Substitutions in a minibinder against a zinc ribbon protein

The binder covers a surface formed by two helical stretches of its target, a C4-type zinc ribbon domain-containing protein from unclassified Flavobacteriales. Leucines and isoleucines lie there among many charged side chains, and the 63-residue minibinder lays two helices against them. All structures and outcomes here are computed by a prediction model, not measured, and real binding may differ.

Target sequence: MATKKIKEEDQFSATAISKKLEGLFELQSVDSQIDKLQILRGELPLEVTDLESEIDKLNEHLKSQSDIDEQLNNSISSQEQKIEEANALIEKYNKQQMKVRNNREFDAINKELEFQGLEIELSNKKIKGVGSELEENAEKIKLIKAKIRTKKKHLKNKKSELDVIIKSTEKEEDKLTSKKKKLQKNIEDRLMSVYDNLRTVSKNGLAVVKVERNACGGCFSSITSQHHLNIKLRKDILFCENCGRILVPDDIDQK

Starting binder: SIEETIEELRQMIDEAIQMVIELEKMEDEGDEENEDEIFAMKEMLFSMIYTLLLMIADAKAQL

Structure prediction before any mutation:
């Protein structure tokens, strides 16, 4: 009579504790999923920022090559002006040579005419060399512009994909938040406070852990065989003596 | 080739994102019979993306 009644009361008490432990473990699963979604939402936009930085660096490189292109064109214009000046001097000296009356003056003008011809030849060689550099630089600019176009297309696509993912995580978080509210209604306010505090102070965010190999699944401190048995019996809510986490048996999530 | 590992992990994230986008299209088309399956698949994909981001962070710490 008394022994049978005591066993029945122990069964009902273990059933109530078992349901609380199952509720806490499920609540933590929901909270962990919400945490993952929040981290995803914060971290994924950084990939877009990295791509934006790559494009900025390419634009800087393009500006540098465009500045070189401008310098080369200015060099050509400078040499063309030197050729124009030399041609003007050649015309002047040819007219002066027709007026000269002695051989010494004639030979001096011929020397000046030869010098101006060599200056034109030198300037033309430099223009041709600069022209080759302009062609090489034009190919570099073309390649940089193609890279920028490709990366801008990828950026646009990634931004569109990011918008879809953010909305998807918000929809999933809303479902999980509703599930969290239902689970919380079945948990006493004091136990919720203990749970929430353990979630906040734990480095991995786990307040409820399985006992694995006679050890706390959170801090891995040894648990006595008697303590492990008491956890499996589900007669009380038991805590790790080292880290304070709530201990559940390893079959808590089995049906 | 840590840099190659990081790029492979990013490609895996991109593939997982594409799968989520496909599931969103299926969900928008009103496939109510598979709502629980779609939810479970999205949860798996988000966990994969989260894990891949952690692996990238760990790989970057080794540079």
């Amino acid at each position: 009579m008394a022994t049978k009644k005591i066993k029945e009361e122990d069964q009902f008490s273990a059933t109530a504790i078992s349901k609380k432990l199952e509720g806490l473990f499920e609540l933590q699963s929901v909270d962990s999923q919400i945490d993952k979604l929040q981290i995803l939402r914060g971290e994924l936009p950084l990939e877009v920022t990295d791509l934006e930085s790559e494009i900025d660096k390419l634009n800087e490189h393009l500006k540098s090559q465009s500045d070189i292109d401008e310098q080369l064109n200015n060099s050509i214009s400078s040499q063309e002006q030197k050729i124009e000046e030399a041609n003007a001097l050649i015309e002047k000296y040819n007219k002066q040579q027709m007026k000269v009356r002695n051989n010494r003056e004639f030979d001096a003008i011929n020397k000046e005419l030869e010098f101006q011809g060599l200056e034109i030849e030198l300037s033309n060689k430099k223009i041709k060399g600069v022209g080759s550099e302009l062609e090489e630089n034009a190919e570099k600019i073309k390649l940089i512009k193609a890279k920028i176009r490709t990366k801008k297309k990828h950026l646009k696509n990634k931004k569109s994909e990011l918008d879809v993912i953010i909305k998807s995580t918000e929809k999933e978080e809303d479902k999980l938040t509703s599930k969290k509210k239902k689970l919380q209604k079945n948990i006493e306010d004091r136990l919720m406070s203990v749970y929430d505090n353990l979630r906040t102070v734990s480095k991995n965010g786990l307040a409820v852990v399985k006992v694995e190999r006679n050890a706390c699944g959170g801090c891995f401190s040894s648990i006595t065989s008697q303590h492990h048995l008491n956890i499996k019996l589900r007669k009380d809510i038991l805590f790790c003596e080292n880290c304070g986490r709530i201990l559940v048996p390893d079959d808590i999530d089995q049906k | 080739s840590i840099e190659e590992t990081i790029e492979e992990l990013r490609q895996m994230i991109d593939e997982a994102i594409q799968m989520v986008i496909e599931l969103e299209k299926m969900e928008d088309e009103g496939d109510e019979e598979n709502e629980d399956e779609i939810f479970a698949m999205k949860e798996m994909l988000f966990s994969m993306i989260y894990t891949l981001l952690l692996m990238i962070a760990d790989a970057k710490a080794q540079l």

Each mutant is compared with the template, the best design so far, which is initially the starting binder. Substitutions are always in the binder.

1. Problem: What happens when E24Q removes a negative charge from the binder's first helix? Solution: The mutant comes out ahead in the prediction. Like the glutamate, glutamine hydrogen-bonds to target S168 and rests against it. The salt bridge to target K171 is lost, but binder D28 takes it over. A neutral amide may suit this spot because it keeps the hydrogen bond while easing the crowding of acidic side chains. E24Q is carried forward in the template.

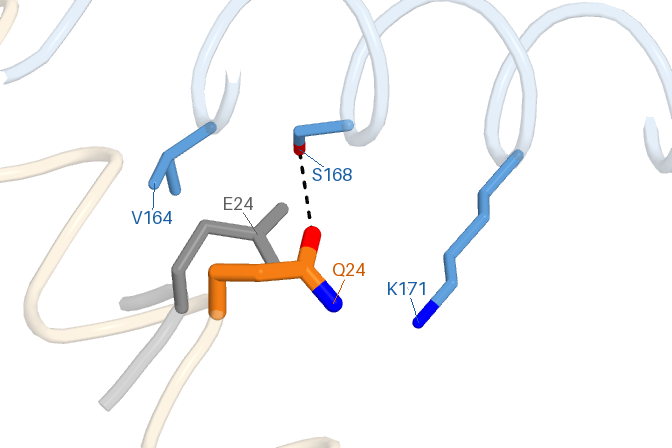
E24Q beside target V164, S168 and K171, with the old side chain in gray, the new one in orange and target residues in blue. The close-ups each come from a single predicted structure, whose polar contacts are dashed; the text goes by what most predictions agree on, which may be fewer bonds.

2. Problem: How does an aromatic ring fare near the start of the first helix, in E7F? Solution: The prediction is about level, so the template stays. Binder E7 forms a salt bridge with target K151 and a hydrogen bond with H154, but also lies near the like-charged E54. Phenylalanine finds no lasting contact, and binder K60 loses its bridge to target D50. Relief from repulsion may offset these losses.

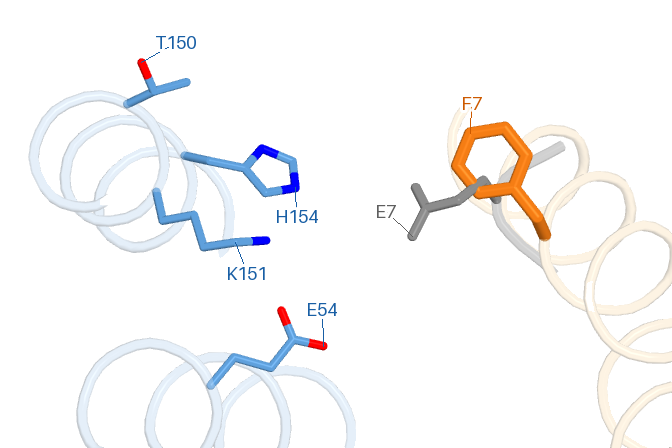
E7F with target E54, T150, K151 and H154.

3. Problem: What does reversing a charge in the second helix, with E43R, do? Solution: Predicted affinity hardly moves, and the template is kept. Both side chains touch and hydrogen-bond to target Q33. Glutamate sits near target E172 and arginine near K179, so one repulsion seems to be traded for another. Binder S47 gains a hydrogen bond to target K36, to no evident benefit.

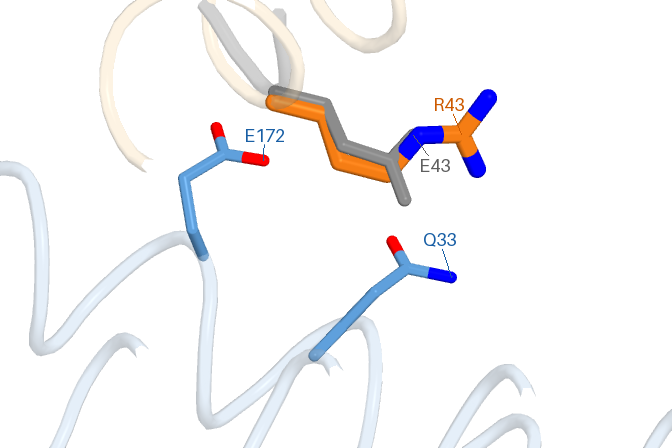
E43R with target Q33 and E172.

4. Problem: What follows when Y50G strips a large side chain from the second helix? Solution: The mutant is predicted to bind about as well, and is not adopted. Tyrosine lies against target K36 and I39, whereas glycine only grazes I39 and L40. Binder L53 now meets target E43, and binder L54 meets target I39. These leucines may make up for the missing ring.

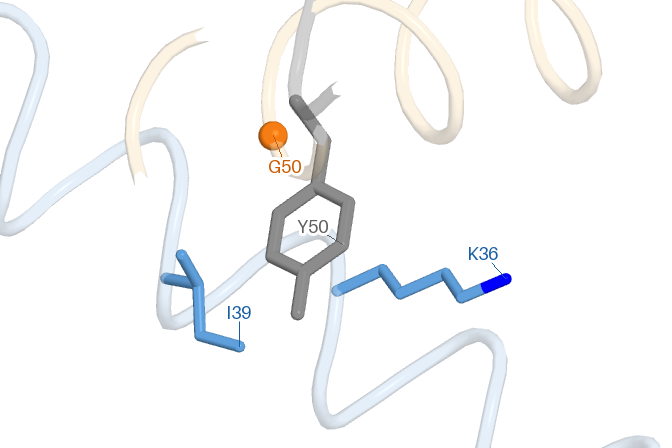
Y50G with target K36 and I39.

5. Problem: E27K turns an acid in the first helix into a base; how does the interface respond? Solution: The result is a large predicted loss, and the template stands. Binder E27 pairs with target K175, while lysine has no stable partner. Binder Q24 also loses its packing against target S168, and binder D28 its bridge to target K171. A new hydrogen bond from binder S47 to target K36 does not compensate. The target's lysines probably repel the added positive charge, loosening this end of the helix.

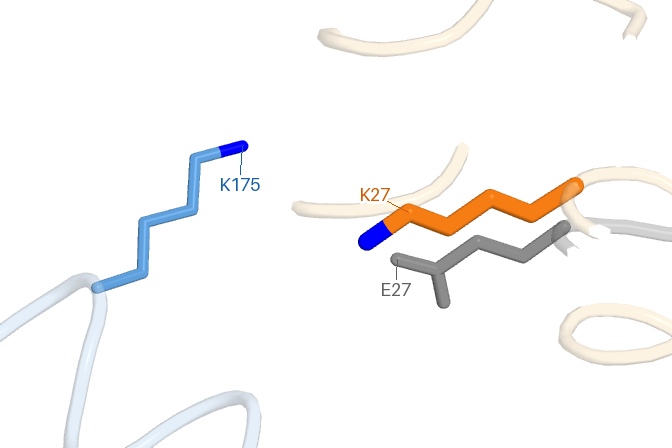
E27K with target K175.

6. Problem: What is the effect of shortening an acid in the second helix, with E43D? Solution: The modelled interface is about as good as before, so the template is unchanged. Aspartate still touches target Q33 but gives up the glutamate's hydrogen bond to it, and remains near the negative charge of target E172. That hydrogen bond appears to count for little by itself.

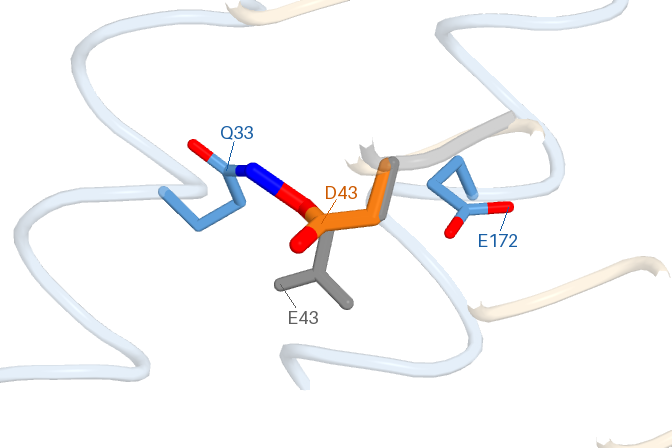
E43D with target Q33 and E172.

7. Problem: How does K60Q, which neutralizes a lysine late in the second helix, compare? Solution: Predicted affinity is lower, and the substitution is dropped. Binder K60 forms salt bridges with target E47 and D50, and glutamine holds on to neither. Binder R10 loses its bridge to target E47 as well. This acidic patch seems to need positive partners, a role that a neutral amide cannot fill.

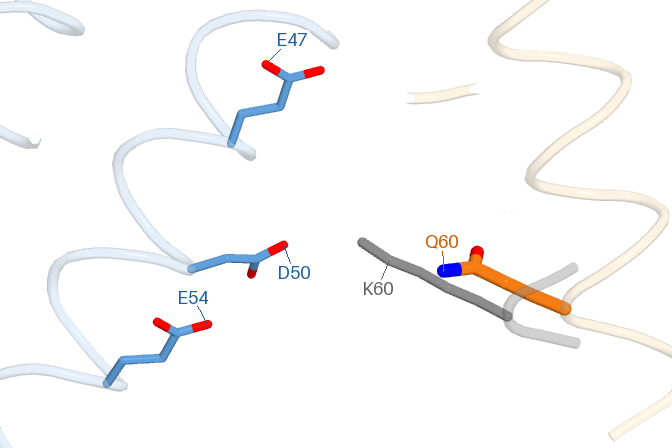
K60Q with target E47, D50 and E54.

8. Problem: What happens when Y50K puts a lysine in the middle of the second helix? Solution: The mutant comes out far behind in the prediction and is set aside. Tyrosine's contacts with target K36 and I39 give way to a binder that cannot be placed reliably, so no new contacts can be read. Since glycine is tolerated, losing the ring is an unlikely explanation. A positive charge beside target K36 and the nonpolar I39 is the more plausible cause.

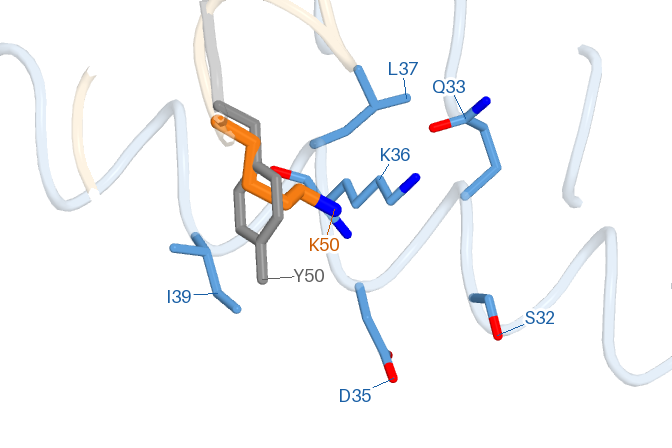
Y50K laid onto the template's pose, with target residues including Q33, K36, L37 and I39.

9. Problem: How does arginine fare at the same position, in Y50R? Solution: It is predicted to bind far worse, and the template keeps its tyrosine. Where the ring covers target K36 and I39, arginine leaves the binder's placement uncertain. Its flat guanidinium group can stack somewhat like a ring, but it is charged. Together with lysine, it suggests that this spot resists long, positive side chains.

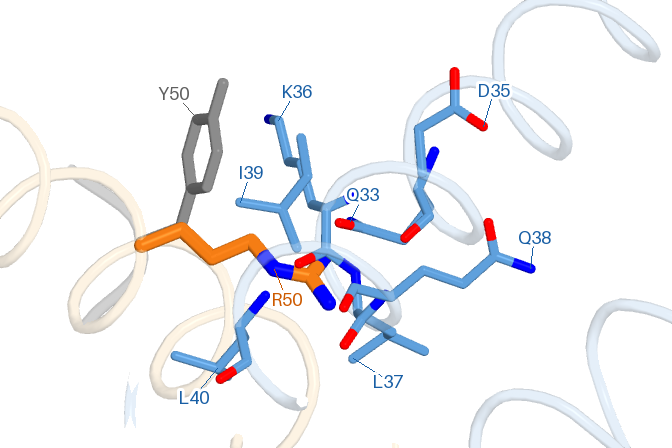
Y50R laid onto the template's pose, with target residues including K36, L37, I39 and L40.

10. Problem: What does trimming one carbon from the second helix, with I56V, do? Solution: There is no clear predicted gain or loss, and the template remains. Isoleucine and valine both just brush target E47. Elsewhere, binder E7 comes to rest on target T150, while binder I17 loses contact with target I165. Position 56 is probably too peripheral for this small change to matter.

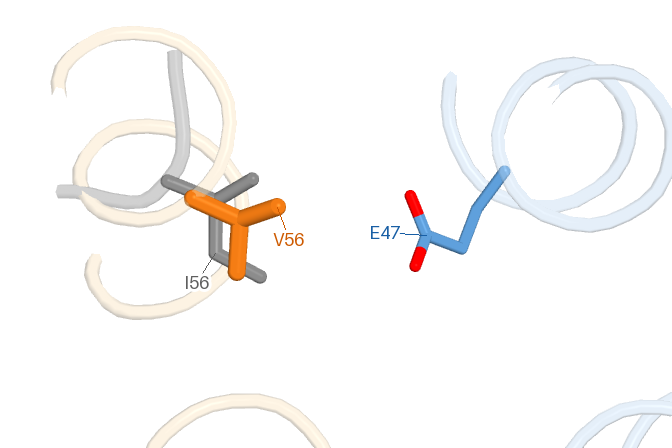
I56V with target E47.

11. Problem: D14R replaces a short acid in the first helix with a long base; what results? Solution: The modelled interface deteriorates, so the template keeps its aspartate. Binder D14 hydrogen-bonds to target H154 and pairs with K158. Arginine instead bridges to target E47 while sitting near the like-charged K158. Binder R10 loses target E47 and binder K60 loses target D50, although binder L53 gains contact with target E43. The new salt bridge seems to come at the expense of a better-matched network.

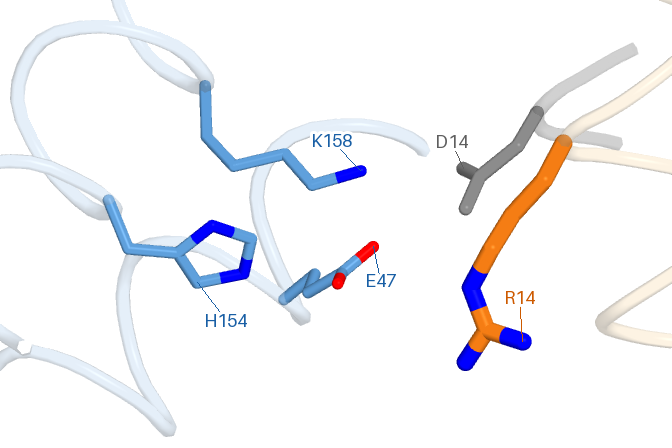
D14R with target E47, H154 and K158.

12. Problem: How does an aliphatic side chain do early in the first helix, in E7L? Solution: The mutant roughly ties in the prediction and is not kept. Leucine gives up the glutamate's links to target K151 and H154, escapes the charge of target E54, and settles on nothing. Binder K60 again loses target D50. As with phenylalanine, the glutamate appears dispensable, yet a nonpolar replacement finds nothing to grip.

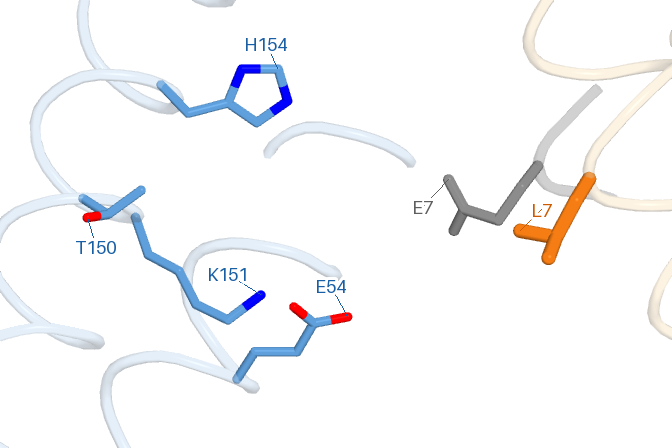
E7L with target E54, T150, K151 and H154.

13. Problem: What happens when E43T places a small, neutral side chain in the second helix? Solution: Predicted affinity is higher. Glutamate touches and hydrogen-bonds to target Q33 but lies near the like-charged E172. Threonine keeps the packing, hydrogen-bonds to target E172, and adds hydrogen bonds involving the backbone with both Q33 and E172. Arginine and aspartate each leave a repulsion in place, whereas this hydroxyl side chain seems to turn an unfavorable neighbor into a partner. E43T joins E24Q in the template.

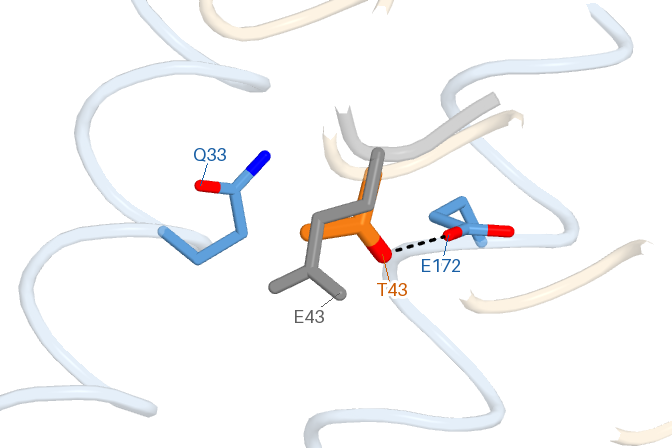
E43T with target Q33 and E172.

14. Problem: What does a charge reversal near the binder's N-terminus, E3K, do? Solution: Predicted binding is essentially unchanged, and so is the template. Neither glutamate nor lysine keeps a contact with the target, though binder I21 gains one with target V164. Charge probably matters little at a position with no partner.

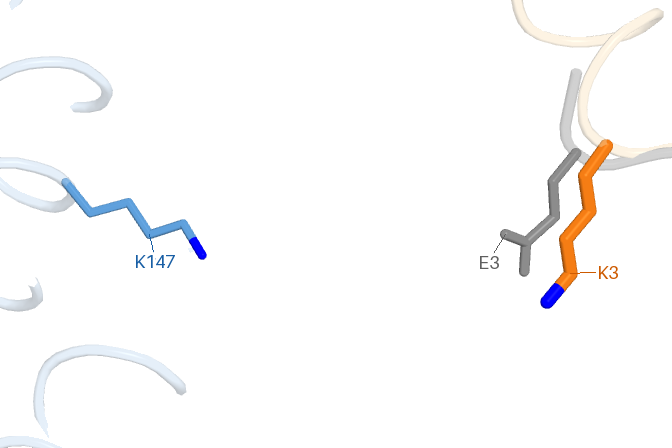
E3K with target K147.

15. Problem: How does adding bulk to the first helix, with A16L, turn out? Solution: The prediction shows no real difference, and alanine is retained. Neither side chain engages the target. Binder S47 shifts its hydrogen bond from target Q33 to K36, and binder T43 loses its backbone hydrogen bond with target Q33. The extra nonpolar surface presumably adds nothing because it does not reach the target.

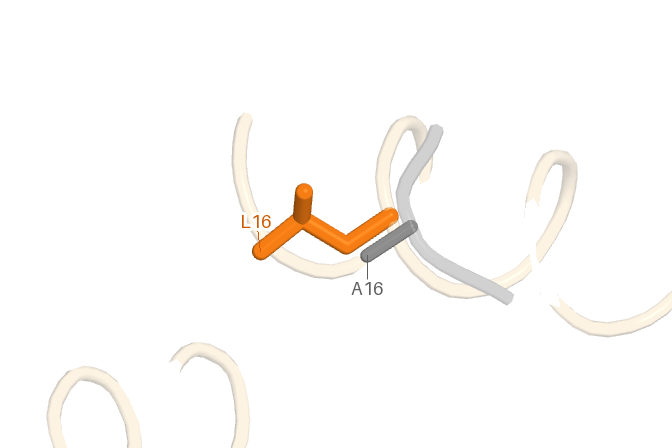
A16L, with no target residue close enough to be drawn.

16. Problem: What does a flexible methionine do in the second helix, in I56M? Solution: The modelled interface neither improves nor deteriorates appreciably, so the template stays. Isoleucine's faint contact with target E47 disappears, while binder I21 and Q24 both come to lie against target V164. As with valine, the side chain at 56 appears to contribute little.

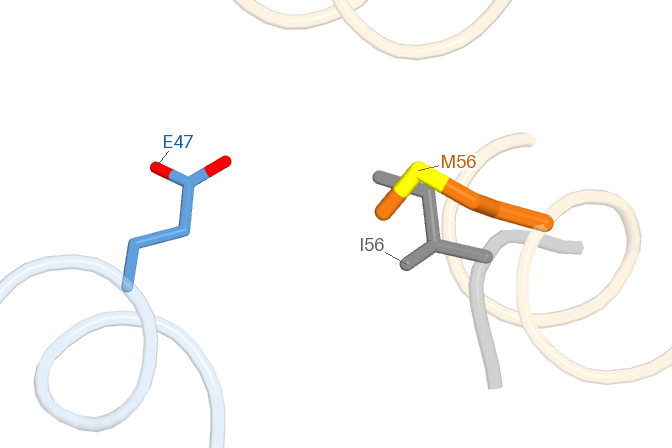
I56M with target E47.

The best design overall is E24Q/E43T. It is predicted to bind far better than the starting binder, and its interface is modelled with confidence.

Final binder: SIEETIEELRQMIDEAIQMVIELQKMEDEGDEENEDEIFAMKTMLFSMIYTLLLMIADAKAQL

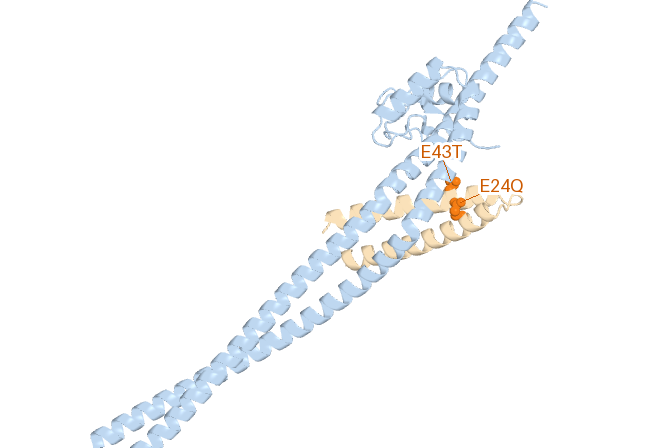
The final complex, with the target in pale blue, the binder in pale orange and the E24Q/E43T side chains as orange spheres.

The predictions favor a nonpolar center flanked by matched charges. In the center, binder F46 contacts target L37, L40, S168, T169 and E172, with binder F39 nearby on target E172, K175 and L176. Binder I17 and V20 cover target I165, while binder I49 and L53 meet target L40 and L44. None of these positions is varied here, so their importance is inferred from contacts alone.

Around that center, the predictions favor neutral hydrogen-bonding side chains at binder 24 and 43: glutamine against target S168, and threonine between target Q33 and E172. They favor acids at binder 14 and 27, facing target K158 and K175, and lysine at binder 60, which joins binder R10 on the acidic patch around target E47. Binder positions 3, 7, 16 and 56 tolerate the substitutions tried, and 50 accepts tyrosine or glycine. The changes to avoid, by these predictions, are a positive charge at binder 14, 27 or 50 and the loss of the one at 60.